# Varying a minibinder against an actinomycete monooxygenase

The target is an antibiotic biosynthesis monooxygenase from Actinomycetes, or possibly one domain of it.

Target sequence: MIHLYLHACVLPGRRADLERFLVEARPVYEEPDGVSVRLQWSLDDPDAFVEIMDYPDDASYRRDQLRVESDPRMRALLARWHDLLASGPVVTVFEDVPIDPSAR

Starting minibinder, 80 residues: GPLTFEERVALFRGFPPEAKEVQLRWNRLFLESHRTKTRSELASGKPGGEQERRLRRRLAEVEEALETVRELREELAASQ

Computed backbone of the complex, before any changes:
């Protein structure tokens, strides 16, 4: 599984706005098979969050990177998302590595 | 809180090439969104005085940052 981590801060007072936005955006974000979105608030900085996009494989991840640039609905949702942020996100991408005995 | 522009540039320079491509894509998407919004607000003719000056400064900052992102993408492409 591939995970895209979007690390950002909301503008002051906009935590609830981000949560409401993601409820609305989730159906569109998750339209491709196996794609999910998650949100995590920092325990150290109340305005800091990570938005996580989960993908079944590398091909799914790469298709979604094209979709964020080319799909008008994604562009419109991302513009609304960006309006909630203090600055652009720091982006990291990770692949799951099995660590239990059955995953050898 | 949020990283300064200088701190973000320093962090970026340590990224491997693949991570740089992803980060520059998301930087461009963010900046283009704000450029479009700021241009639209200015074109409406509604802002005046201090609000207009603030929007013009914001637009200039966004356009400078987009130029920096463009230059970094060109450098990355040339190194591959």
């Amino acid at each position: 599984m591939i995970h895209l981590y979007l690390h950002a801060c909301v503008l002051p007072g906009r935590r609830a706005d981000l949560e409401r936005f993601l409820v609305e955006a989730r159906p569109v974000y998750e339209e491709p098979d196996g794609v999910s979105v998650r949100l995590q608030w920092s325990l150290d900085d109340p305005d800091a969050f990570v938005e996580i996009m989960d993908y079944p494989d590398d091909a799914s991840y790469r298709r979604d990177q094209l979709r964020v640039e080319s799909d008008p609905r994604m562009r419109a949702l991302l513009a609304r998302w960006h309006d909630l942020l203090a600055s652009g996100p720091v982006v990291t991408v990770f692949e799951d590595v099995p660590i239990d005995p059955s995953a050898r | 809180g949020p990283l300064t522009f200088e701190e973000r540039v320093a962090l970026f320079r340590g990224f491997p090439p693949e991570a740089k491509e992803v980060q520059l894509r998301w930087n461009r998407l963010f900046l283009e969104s704000h450029r479009t919004k700021t241009r639209s607000e200015l074109a409406s003719g509604k802002p005046g005085g201090e609000q207009e000056r603030r929007l013009r400064r914001r637009l200039a900052e966004v356009e400078e940052a987009l130029e920096t992102v463009r230059e970094l993408r060109e450098e990355l492409a040339a190194s591959q």

The target site combines hydrophobic strand residues (L4, L6, V90, V91), a helical flank carrying Q65, E69, R75, H82 and D83, and a loop from L85 to P89. The binder lays its second helix across this surface, with its first helix and N-terminus alongside. All structures and binding outcomes here come from computation, not measurement.

## 1. L29G

Let's talk about L29G, which is predicted to hurt binding badly relative to the starting design. The leucine, in helix 2, only grazes target V68, E69 and H82, yet with glycine the binder finds no reliable placement. Such light contacts hardly explain the loss; glycine may destabilize the helix. The start remains the current lead.

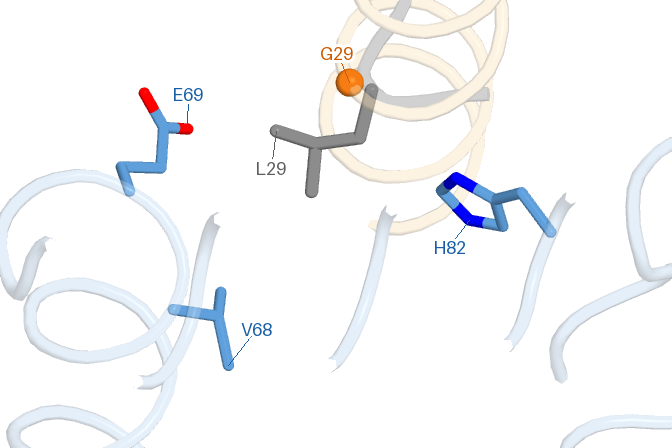
L29G laid onto the earlier pose, with the old side chain gray, the new residue orange, and target V68, E69 and H82 blue. Only one of the repeated predictions is pictured each time, with dashes for its possible hydrogen bonds; the text counts only contacts that most of the models share.

## 2. W26M

Under W26M, predicted binding is worse. From helix 2, the tryptophan nestles among target L4, L6, V68, L78, W81, P89 and V91 and hydrogen-bonds to Q65. Methionine reaches only L6, P89 and V91. It is hydrophobic too, but probably too slender for this pocket, and it lacks the indole NH. W26 stays.

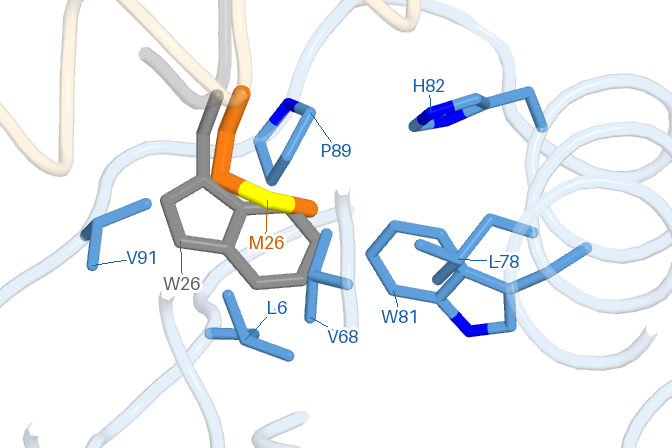
W26M among target L6, V68, L78, W81, P89 and V91.

## 3. V22R

For V22R, the computed result is a large loss in binding relative to the current lead. The valine, in helix 2, rests against target V91 and V93, whereas the arginine design has no dependable bound arrangement. A long, charged side chain is presumably hard to accommodate on this nonpolar patch, and the mutation is dropped.

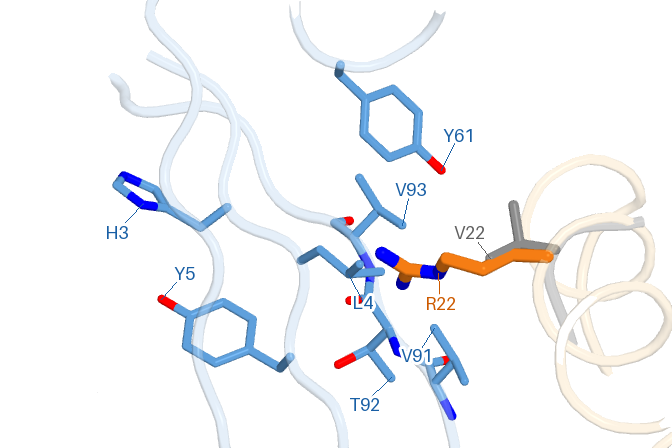
V22R laid onto the earlier pose, near target L4, Y61, V91 and V93.

## 4. S33D

Consider S33D, which helps modelled binding. The serine, in helix 2, simply lies against target A79 and H82. Aspartate keeps the A79 contact, forms a salt bridge with target R75 and hydrogen-bonds to H82. These polar pairings seem to outweigh the loss of the bridge between binder R25 and target E69. This design becomes the current lead.

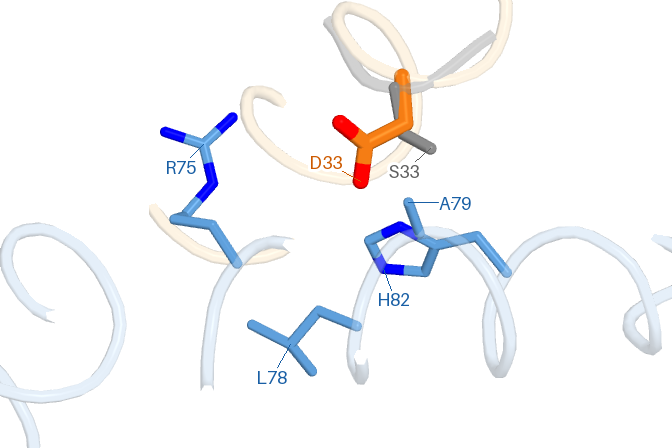
S33D beside target R75, L78, A79 and H82.

## 5. F30T

With F30T, binding is expected to be worse. The phenylalanine extends from helix 2 across target H82, L85, S87 and G88. Threonine touches only H82, and its new hydrogen bond there apparently cannot make up for leaving the loop uncovered. F30 is retained.

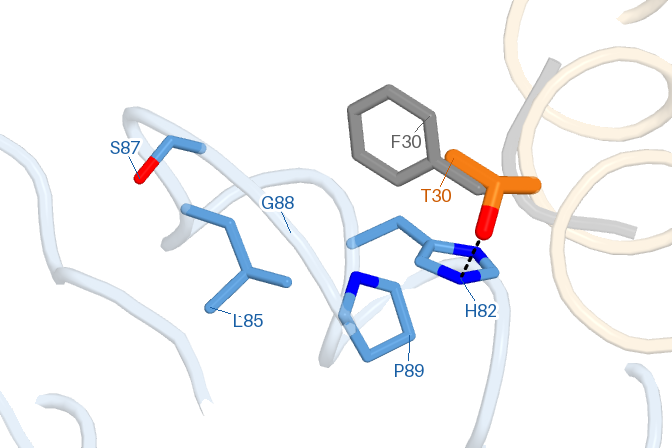
F30T with target H82, L85, S87, G88 and P89.

## 6. R8I

The R8I design shows a large gain in predicted binding over the current lead. In that lead, this helix 1 arginine only brushes target G88; isoleucine lightly touches G88, P89 and V90. Elsewhere, binder L3 gains a backbone hydrogen bond to target S87. A compact hydrophobe may suit this uncharged surface better, though the contacts do not explain so large an effect. R8I is carried forward.

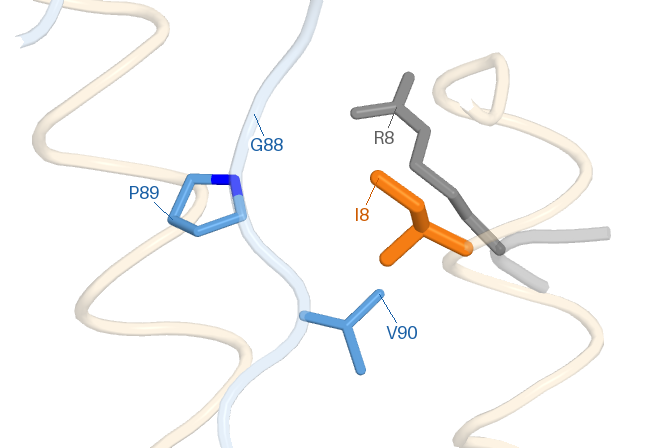
R8I next to target G88, P89 and V90.

## 7. R25I/D33T/K37T

Let's talk about R25I/D33T/K37T, three helix 2 mutations that together are predicted to hurt binding severely. I25 still lies against target E69. T33 touches target A79 and H82 but loses the R75 salt bridge and the H82 hydrogen bond, while T37 gives up the bridge to target D83. Lost charge pairing is the likely cause, although no single mutation can be blamed. None is kept.

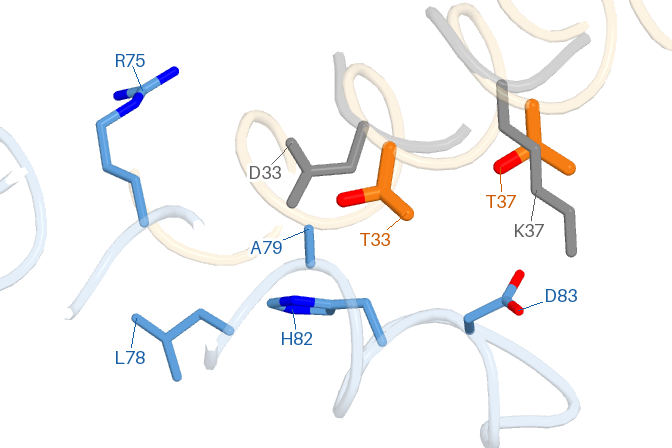
D33T and K37T facing target R75, A79, H82 and D83.

## 8. L11W/D33Q/H34Y

Under L11W/D33Q/H34Y, computed binding is far worse. In helix 1, W11 contacts target V90 as leucine did. In helix 2, Q33 keeps only target A79, and Y34 leans on target H82 without the histidine's hydrogen bond to its backbone. The binder's N-terminus also releases target D45 and A86. Losing the aspartate again may matter, but the effects cannot be separated. The current lead stands.

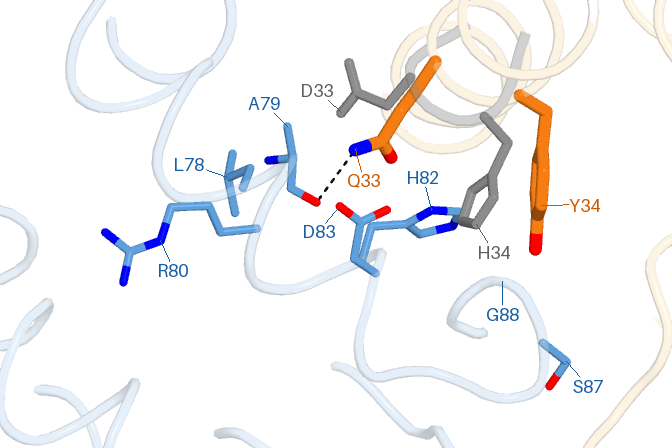
D33Q and H34Y near target A79, H82 and D83.

## 9. Q23N

For Q23N, the modelled result is a gain in binding over the current lead. The glutamine, in helix 2, hydrogen-bonds to the backbone of target P89 and V91; asparagine keeps just the bond and packing at V91. Meanwhile binder I8 settles onto target G88 and V90, and binder W26 regains target W81. The shorter amide may let its neighbours seat more closely. Q23N joins the current lead.

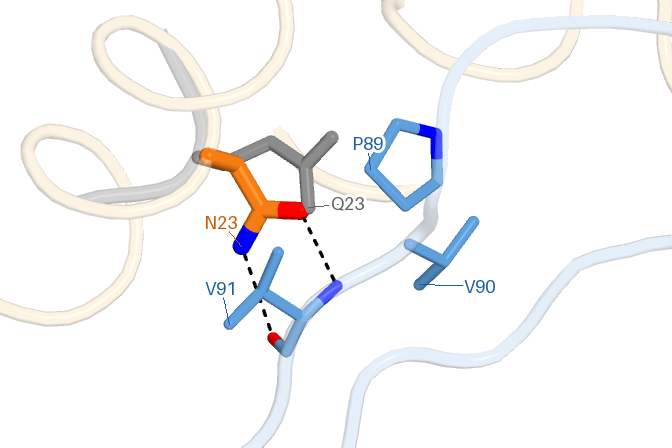
Q23N alongside target P89, V90 and V91.

## 10. N23D

Now take N23D, which is expected to hurt binding greatly. Aspartate preserves the hydrogen bond to the target V91 backbone but loses the packing there, and the binder's N-terminus lets go of target D45, C9 and S87. The two side chains are nearly the same size, so the probable cost is desolvating a negative charge near backbone carbonyls. N23 stays.

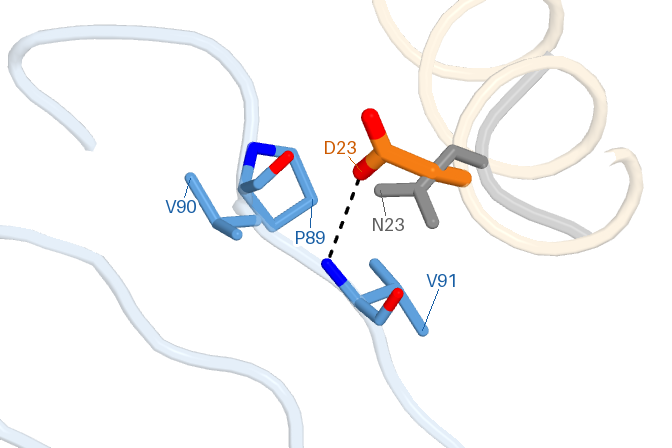
N23D alongside target P89, V90 and V91.

## 11. F30T

With F30T, this time on top of R8I and Q23N, predicted binding is again worse. Threonine hydrogen-bonds to target H82 but abandons the ring's contacts with L85, S87 and G88. Seeing the same exchange in two backgrounds strengthens the inference that covering this loop matters. The mutation is set aside.

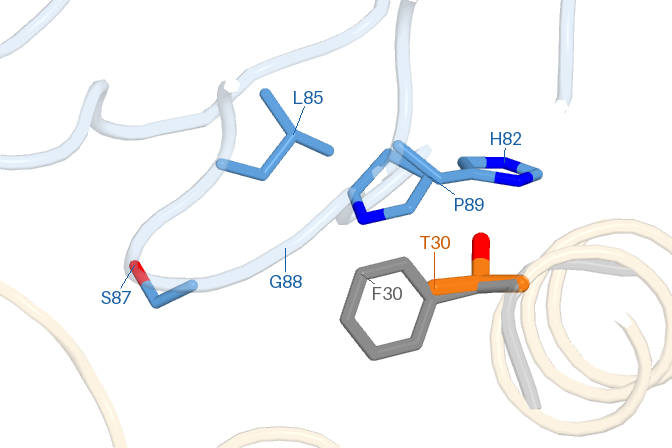
F30T beside target H82, L85, S87 and G88.

## 12. L11H

The L11H design comes out about level with the current lead in computed binding. By now the helix 1 leucine only skims target V90, and histidine makes no lasting contact. Some of the binder's N-terminal contacts also disappear, at no evident cost. The position looks peripheral, and L11 remains.

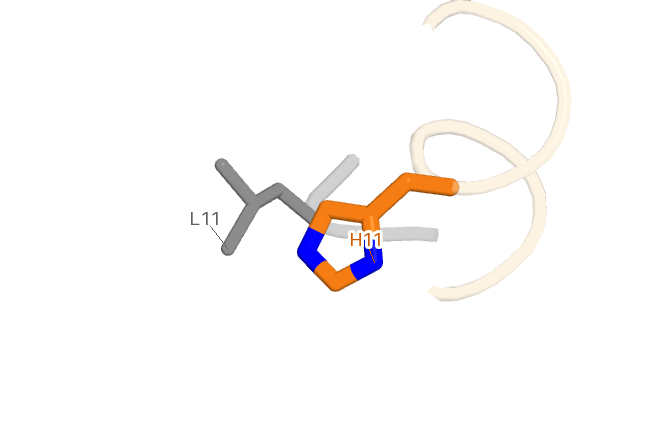
L11H, with the old binder laid onto the new pose and no target residue close enough to draw.

## 13. N27Q

Let's talk about N27Q, which leaves predicted binding essentially unchanged. From this helix 2 position, either amide hydrogen-bonds to the backbone of target P89. Glutamine also touches target G88, while binder I8 loses its contact there. The extra methylene seems merely tolerated and is not adopted.

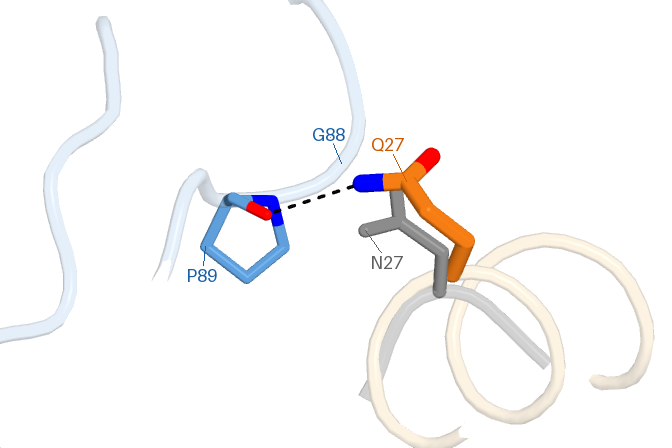
N27Q with target G88 and P89.

## 14. N27F

Under N27F, modelled binding is worse. The ring lies against target G88 but cannot donate the hydrogen bond to the P89 backbone that both amides make, which plausibly explains the loss. The binder's N-terminal contacts slip too, but the same ones were lost harmlessly with L11H. N27 is kept.

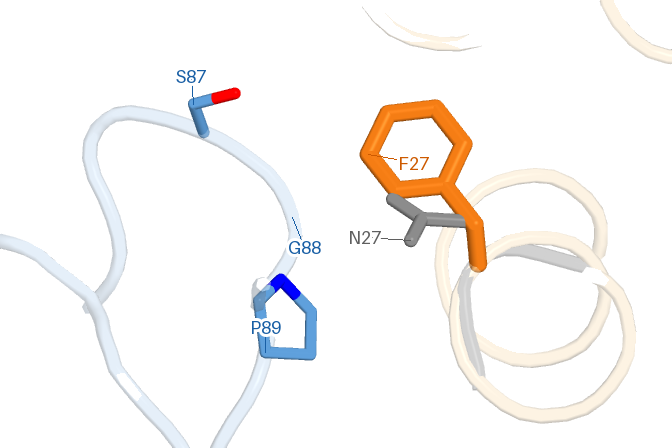
N27F against target S87, G88 and P89.

## 15. F12I/F15M/H34Q

For F12I/F15M/H34Q, the prediction is a gain in binding over the current lead. Position 12, in helix 1, has no persistent target contact before or after. In the following loop, M15 loses the phenylalanine's faint touch on target V91. Q34 trades a hydrogen bond to the target H82 backbone for glancing contacts with H82 and D83. These changes do not explain the gain, and no one mutation can take the credit. All three are carried forward.

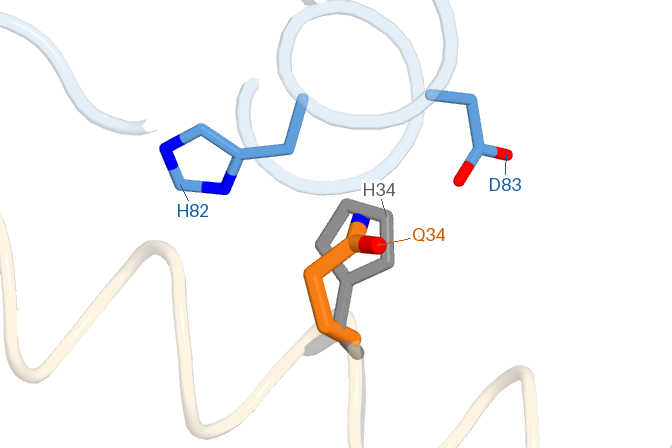
H34Q near target H82 and D83.

## 16. L29Y

Consider L29Y, which makes little difference to computed binding. Leucine now rests on target E69 and R75; tyrosine adds V68, L78 and a hydrogen bond to E69. However, binder R25 loses its packing against target Q65 and E69, and binder W26 loses target W81, so the changes may cancel. L29 stays.

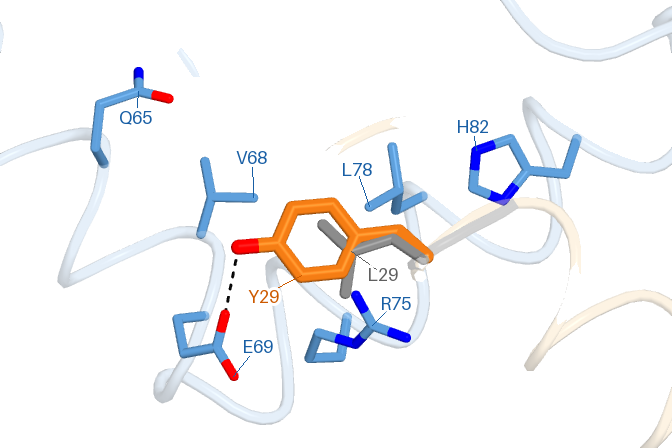
L29Y among target V68, E69, R75 and L78.

## 17. E41I

With E41I, expected binding is about the same. This position lies farther along helix 2, where neither glutamate nor isoleucine engages the target, so removing the charge presumably matters little to the interface. The current lead is unchanged.

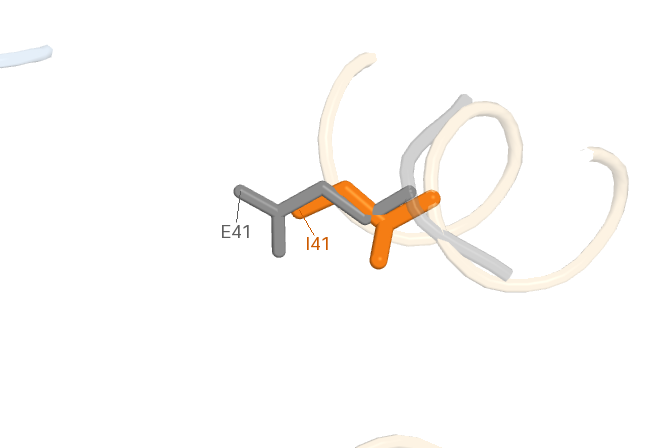
E41I, with no target residue near enough to be shown.

## 18. N27Q

For N27Q in the newer background, the result is again approximate parity in predicted binding. Glutamine keeps the hydrogen bond to the target P89 backbone and adds a bond and packing at G88. Binder I8, W26 and F30 lose target G88, L4 and L85, respectively, which may offset that. The mutation is not retained.

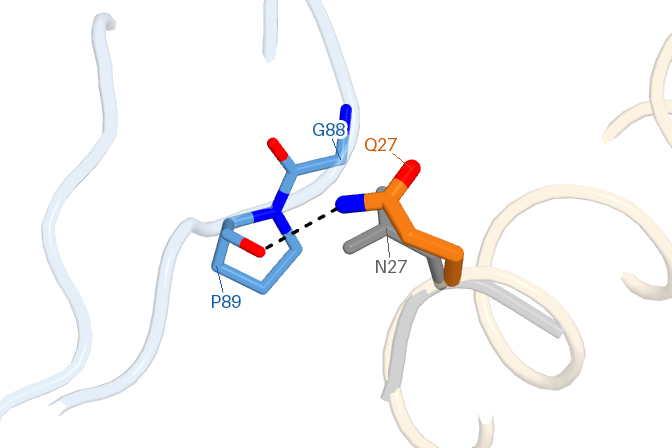
N27Q beside target G88 and P89.

## What this target wants from a binder

The best design overall carries R8I/F12I/F15M/Q23N/S33D/H34Q. It is predicted to bind far better than the start, with a confidently modelled interface.

Final sequence: GPLTFEEIVALIRGMPPEAKEVNLRWNRLFLEDQRTKTRSELASGKPGGEQERRLRRRLAEVEEALETVRELREELAASQ

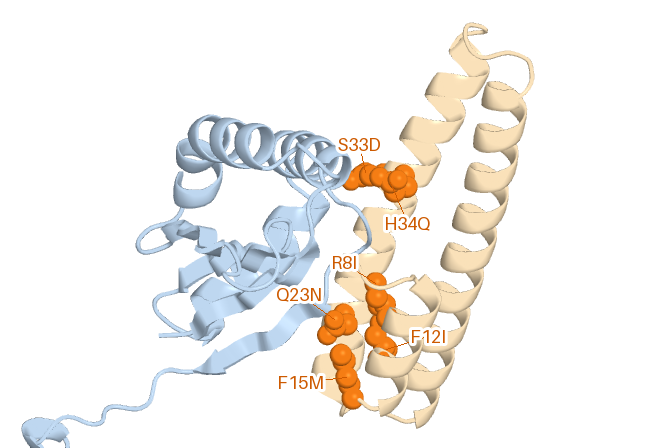
The final complex, with the target pale blue, the binder pale orange, and side chains that differ from the start as orange spheres.

The predictions favor a second helix anchored by nonpolar side chains: tryptophan at 26 in the hydrophobic pocket, phenylalanine at 30 over the target loop, and valine at 22 against the strand. In helix 1, they prefer isoleucine to arginine at position 8.

Along the exposed backbone of target P89 and V91, they favor neutral amides: asparagine at binder position 23, and asparagine or glutamine at 27. On the helical flank, the best models pair opposite charges, with binder D33 meeting target R75, binder K37 meeting target D83, and binder R28 meeting target E69. Of these, only D33 is supported by a single mutation.

The predictions argue against glycine at binder position 29, where leucine and tyrosine both serve, and against arginine at 22, aspartate at 23, phenylalanine at 27, or smaller replacements for the rings at 26 and 30. Extra contacts alone do not ensure better predicted binding, particularly when neighbouring residues lose theirs.